Student: The target is a thiamine-binding protein from Nesterenkonia: MLVAFSVAPATADTPEGSVSAAVAEAVRIVRASGLPHETTSMFTTLEGEWDEVFEVIRRATDAVTAVSSRVSLVIKADIRPGFTHQLTEKVTRLEQQLNRE

The starting nanobody, numbered sequentially along its chain, is: QVQLVESGGGLVQAGGSLRLSCAASGSISSINIRGWYRQAPGKQRELVAAIDSKDRPIYADSVKGRFTISRDNAKNTVYLQMNSLKPGDTAVYYCNLDDIRGYIVTQYWGQGTQVTVSS

Backbone model:
Amino acid sequence: MLVAFSVAPATADTPEGSVSAAVAEAVRIVRASGLPHETTSMFTTLEGEWDEVFEVIRRATDAVTAVSSRVSLVIKADIRPGFTHQLTEKVTRLEQQLNRE
Amino acid sequence: QVQLVESGGGLVQAGGSLRLSCAASGSISSINIRGWYRQAPGKQRELVAAIDSKDRPIYADSVKGRFTISRDNAKNTVYLQMNSLKPGDTAVYYCNLDDIRGYIVTQYWGQGTQVTVSS
Repeated sequence: MLVAFSVAPATADTPEGSVSAAVAEAVRIVRASGLPHETTSMFTTLEGEWDEVFEVIRRATDAVTAVSSRVSLVIKADIRPGFTHQLTEKVTRLEQQLNRE
Repeated sequence: QVQLVESGGGLVQAGGSLRLSCAASGSISSINIRGWYRQAPGKQRELVAAIDSKDRPIYADSVKGRFTISRDNAKNTVYLQMNSLKPGDTAVYYCNLDDIRGYIVTQYWGQGTQVTVSS
């Protein structure tokens, strides 16, 4: 499955430096997971199976709850049984566009 | 705006070594994660190594003990020392920087450098 998630503090009182450090820890958890992933400005997309993807999302969320009393978690899943390498296809198209100059 | 410039790729025999460099220019947050990904034709891009701003490294299982990631903050450069290279390490290697400002992550990529390991 492809799963995009975004986790953010839901309070106005958390200092930006503390938020940045918590987000960096969440990104580190994603990178250490071994799952195919891509991070944009507001979302991280994972590719994998239920248990492995949602364990990563849980651990990333825990990193933010360590610095915020309220957390907003948004998850969108694209579940296509029998499909794999969906992130690879997206990256390959971008590289083809960049390399055609 | 951040630009990443890779160097150090090439052709090497199995068992050999290469050192990749990735110089960054532009304004970068003190909280960032830098790394190297690789992609062989027809395969998913995979993380090879990453290093955070606390100098904590992460390695893919396939490269542990053979590859070492490091950074030189004065030169704004990240290095990947690749030892005991195998034909299976043949890929395009991309450097990466995640610039982290609050909950916003801005991701930058290099153009890629080819590493070819011959038998």

Tutor: However plausible, the structures and binding effects here are all predictions, not measurements.

Student: Does a candidate with the binder replacements I31K, D98T and Y103F lose or gain affinity?

Tutor: It loses predicted affinity, so the start remains our template, the best design so far. There, binder I31 rests on target S20 and A21, D98 forms a salt bridge with target R31, and Y103 meets target A8. The candidate cannot be placed reliably, and no single replacement can be blamed.

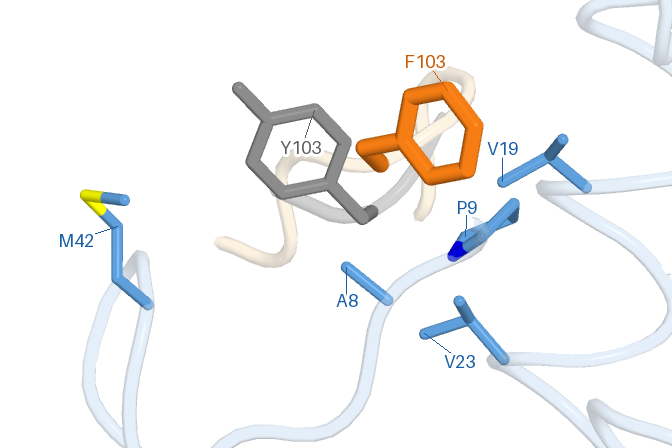
Y103F is overlaid on the template's pose, with the old side chain gray, the new one orange and target A8, P9, V19, V23 and M42 blue. Here and below, any dashes link polar atoms that lie close in one sampled model; some don't hold up in repeat predictions, and the text doesn't count them.

Student: Does Y103N leave binding unchanged?

Tutor: No, predicted binding goes up, and this becomes the template. Tyrosine lies against target A8, whereas the smaller asparagine only grazes A8, P9, V19 and V23. Binder V105 also loses its hold on target T39 and S41, so the contacts don't explain the gain.

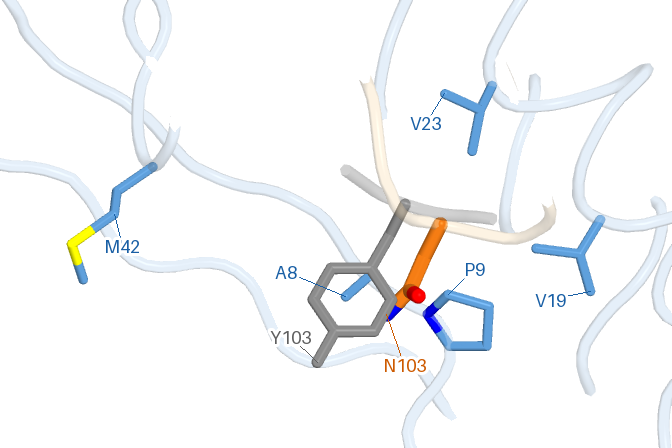
Y103N appears beside target A8, P9, V19, V23 and M42.

Student: After G35S, D52G and N103P, does binding go down?

Tutor: Yes, modelled binding falls. Proline settles against target V19, and serine, like glycine, only brushes target R31. However, binder D52's salt bridge to target R28 disappears, and binder I33 and N96 lose contact with target R31. A looser grip on these arginines may be responsible.

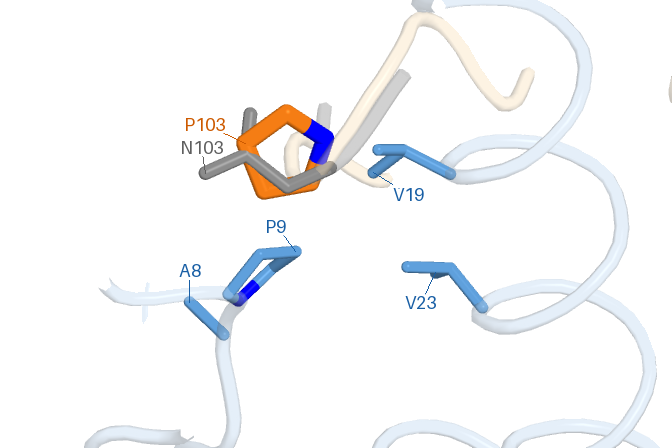
N103P is shown with target A8, P9, V19 and V23.

Student: Suppose D52S, R56L and N103P are present. Is this a poorer binder?

Tutor: Yes, a far poorer one is predicted, with no dependable pose. The replacements remove two salt bridges, binder D52 to target R28 and binder R56 to target E25. Neither serine nor leucine supplies a charge, which plausibly contributes.

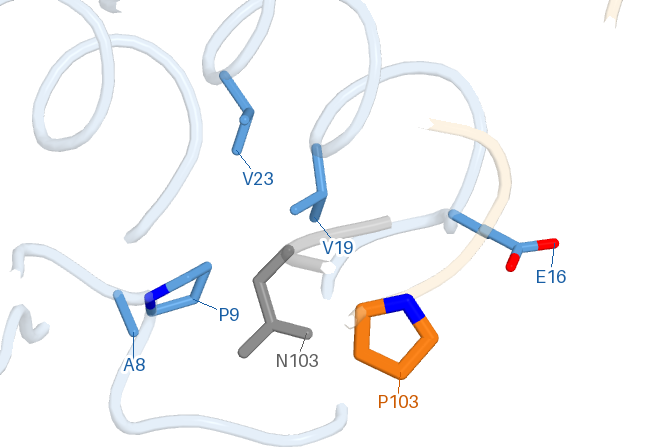
N103P is laid onto the template's pose near target A8, P9, E16, V19 and V23.

Student: Do I58R, N96L and I100L lose or gain affinity?

Tutor: They lose a great deal of predicted affinity, and placement is uncertain. In the template, binder I58 lies against target R28, R31 and A32, where another arginine could be repelled. Leucine cannot keep binder N96's hydrogen bond to target R31, and I100L reshapes a contact with target S20, V23 and A24.

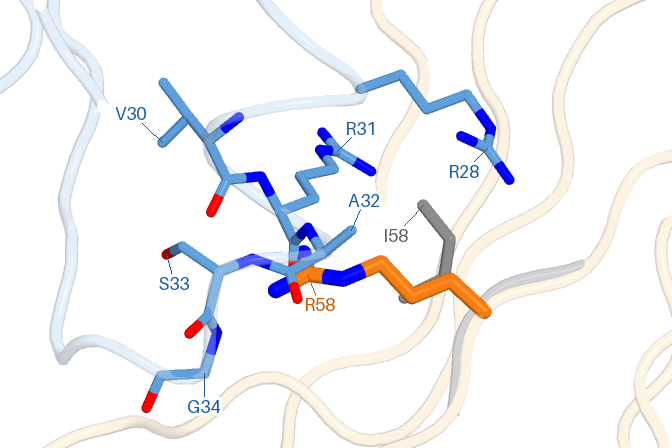
I58R is superimposed on the template's pose near target R28, R31 and A32.

Student: Does R34L leave binding unchanged?

Tutor: Yes, predicted binding is about the same, and the template stays. Binder R34 only skims target R31, and leucine makes no lasting contact. Binder I33 loses its packing against target A24 and R31, apparently at little cost.

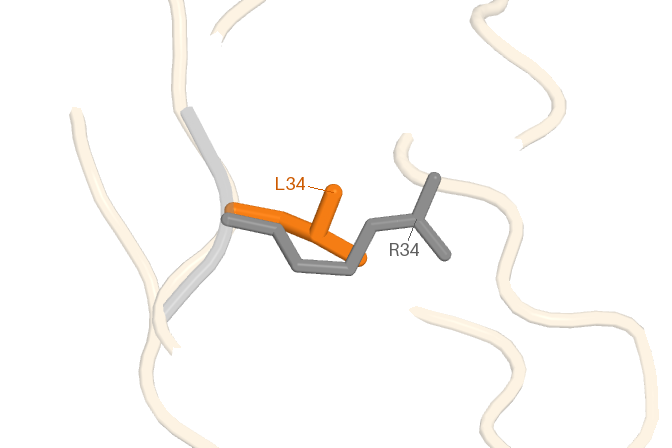
R34L is shown with no target residue near enough to draw.

Student: After D98S, does binding go down?

Tutor: No, it is predicted to rise instead, making this the template. A hydrogen bond replaces the salt bridge to target R31. Binder Q107 gains a hydrogen bond to the backbone of target T39, while binder I33 loses contact with target R31. Burying a charge means stripping away its water, so a small neutral partner may be cheaper here.

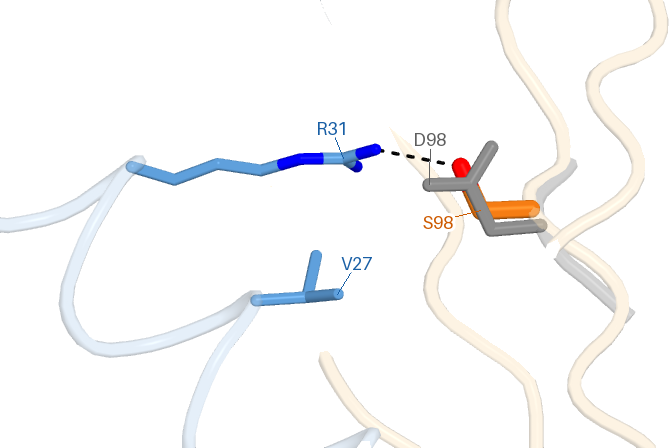
D98S appears beside target V27 and R31.

Student: Suppose I31F is present. Does the binder become poorer?

Tutor: Yes, far poorer in the prediction, without a trustworthy pose. Binder I31 sits against target S20 and A21, small residues on a helix. A rigid aromatic ring may be too bulky for that close approach.

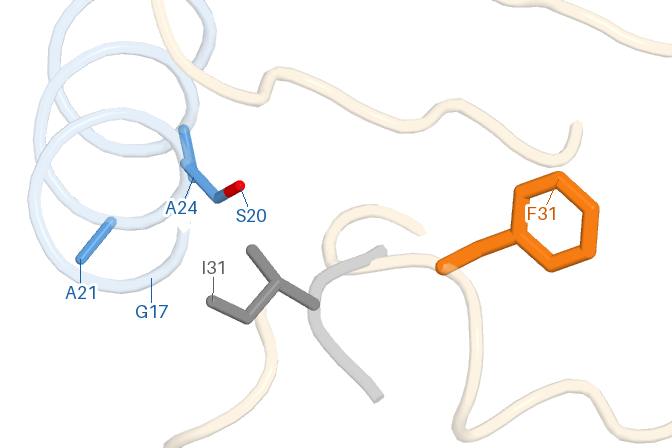
I31F is overlaid on the template's pose near target G17, S20, A21 and A24.

Student: Does R56S lose or gain affinity?

Tutor: Expected affinity drops sharply, and no convincing pose emerges. Binder R56 pairs with target E25 and lies along target R28 despite their like charges. Serine is short and neutral, so the result suggests that the bridge and packing outweigh the repulsion.

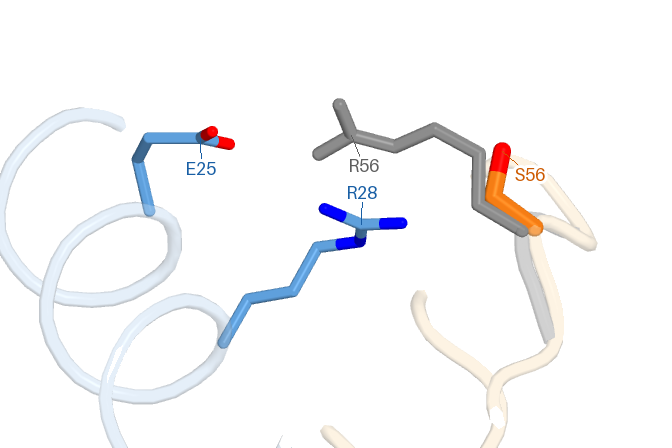
R56S is laid onto the template's pose beside target E25 and R28.

Student: Do I33L, R34M and G35D leave binding unchanged?

Tutor: No, computed binding goes up, and all three enter the template. Leucine keeps isoleucine's contacts with target A24 and V27 and adds R28. Binder D35 forms a salt bridge to target R31 where glycine offers nothing, while position 34 stays out of contact. These additions seem to outweigh the hydrogen bonds lost by binder N96 and Q107, though the credit cannot be divided.

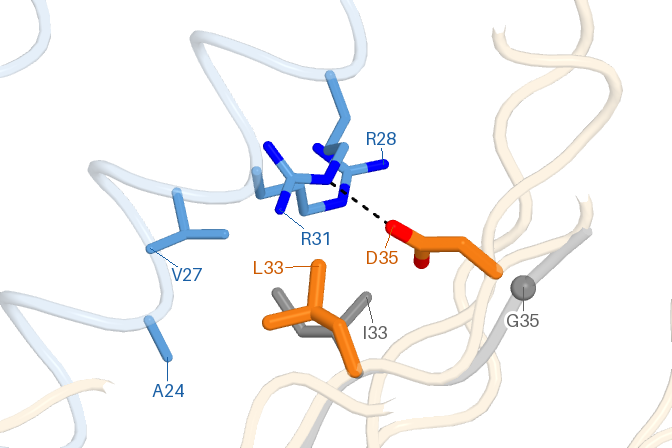
I33L and G35D are shown with target A24, V27, R28 and R31.

Student: After R101Y, does binding go down?

Tutor: No, it stays roughly level in the prediction, so the template keeps arginine. That side chain merely brushes target E16 and S20. Tyrosine rests against E16, but the added contact brings no evident benefit.

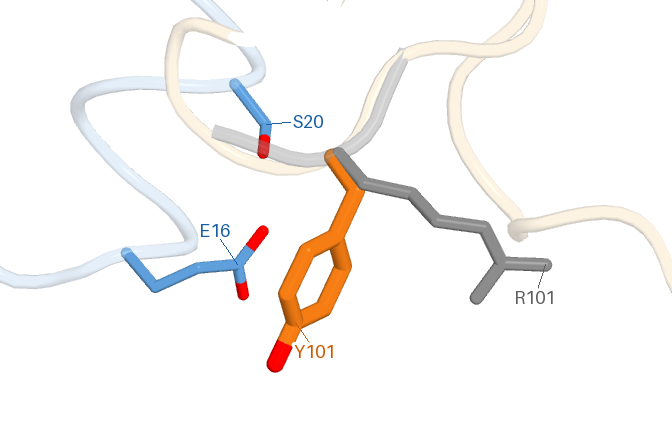
R101Y appears beside target E16 and S20.

Student: Suppose N103Y restores the tyrosine. Is the binder poorer?

Tutor: Yes, it is predicted to be poorer. Asparagine now sits against target A8, and tyrosine covers both A8 and P9. The extra packing doesn't explain the loss, but the preference for asparagine holds in two backgrounds.

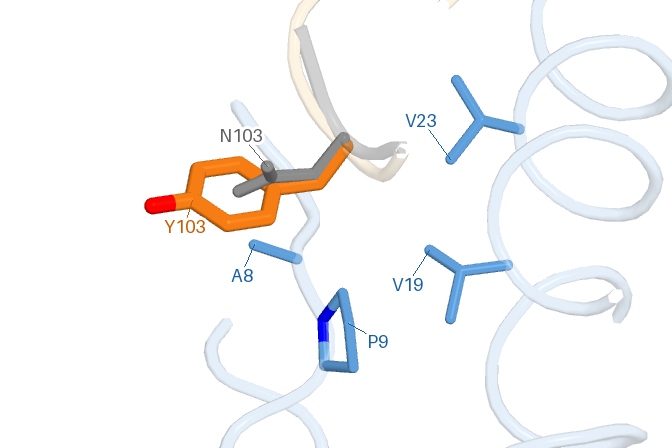
N103Y is shown with target A8, P9, V19 and V23.

Student: Does combining S98D, D99Q and N103Y lose or gain affinity?

Tutor: It loses heavily in modelled affinity. Aspartate restores the bridge to target R31, tyrosine reaches target A8 and P9, and position 99 has no stable contact either way. Binder V105 regains target T39, while binder L33 loses target A24. These contacts hardly account for so large a drop.

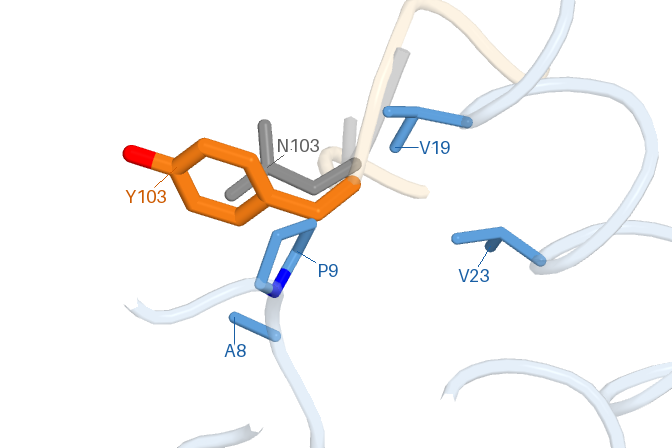
This candidate's N103Y appears near target A8, P9, V19 and V23.

Student: Does S98D alone leave binding unchanged?

Tutor: No, predicted binding goes down, although the hydrogen bond to target R31 becomes a salt bridge and binder V105 recovers target T39 and S41. Serine thus beats aspartate with or without binder D35, consistent with a cost for burying charge at 98.

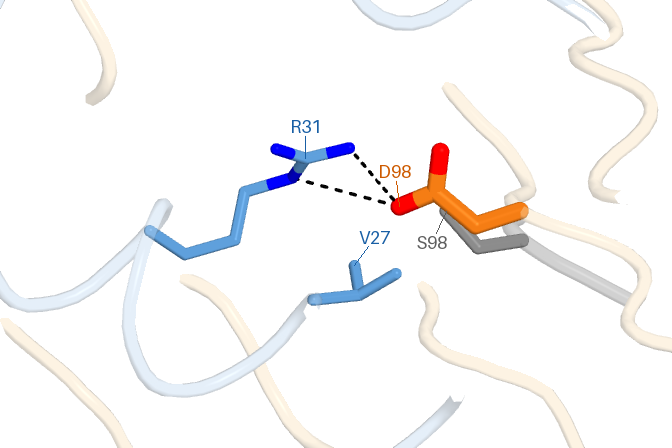
S98D is shown beside target V27 and R31.

Student: After L33I, D55G and S98D, does binding go down?

Tutor: Yes, computed binding declines. Isoleucine keeps target V27 but loses A24 and R28, and position 55 has no lasting contact before or after. Aspartate again bridges to target R31. Since S98D is unfavorable alone, the effect of L33I remains unclear.

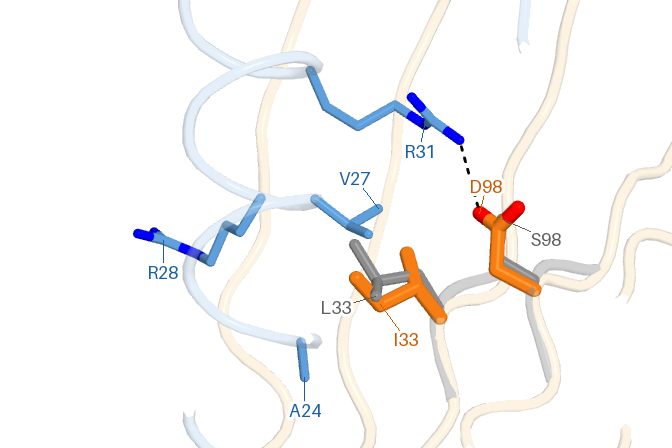
L33I and S98D appear with target A24, V27, R28 and R31.

Student: Suppose I58R, I100T and G102P are present. Is this a poorer binder?

Tutor: Yes, a much poorer one is expected, with no reliable placement. Arginine again brings positive charge toward target R28 and R31. Threonine offers less nonpolar surface to target S20, V23 and A24. Proline restricts the backbone and lacks an amide hydrogen, possibly disrupting binder G102's hydrogen bond to target S20. Any of these could matter.

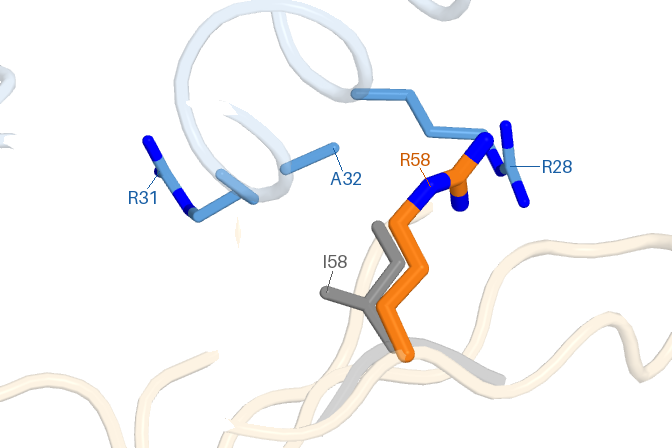
I58R is overlaid on the template's pose beside target R28, R31 and A32.

Student: Which candidate is best overall?

Tutor: The one carrying I33L, R34M, G35D, D98S and Y103N. It is predicted to bind far better than the start, with moderate confidence in its interface: QVQLVESGGGLVQAGGSLRLSCAASGSISSINLMDWYRQAPGKQRELVAAIDSKDRPIYADSVKGRFTISRDNAKNTVYLQMNSLKPGDTAVYYCNLSDIRGNIVTQYWGQGTQVTVSS

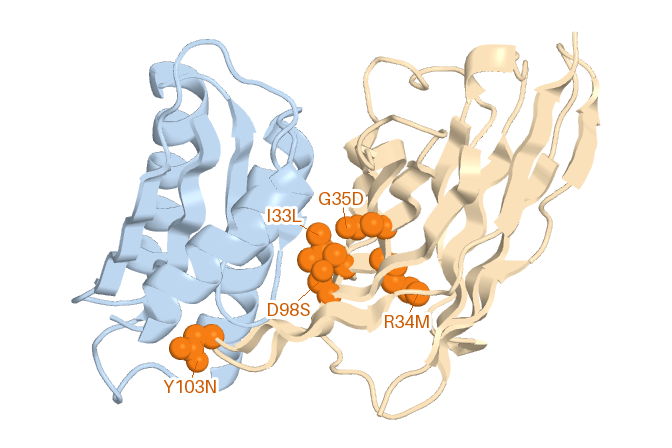
The final complex shows the target in pale blue and the binder in pale orange, with side chains that differ from the start as orange spheres.

Student: What does this target want from a binder?

Tutor: The predictions favor aliphatic side chains at binder positions 31, 33, 58 and 100, covering the target helix from S20 to A32. Its charged residues get opposite partners: binder D35 for target R31, binder D52 for target R28, and binder R56 for target E25. Modest, neutral polar residues suit the binder's third loop, with serine preferred over aspartate at 98 and asparagine over tyrosine at 103.

Binder G102 adds a backbone hydrogen bond to target S20. The binder's framework residues Y37, Q44 and L47 also meet the target, though their importance is untested.

The predictions argue against phenylalanine at binder position 31 and against removing the arginine at 56. Less certainly, because those replacements come in groups, they discourage losing binder D52, placing arginine at 58 or putting proline at 102. An extra contact, even a salt bridge, does not by itself improve predicted binding.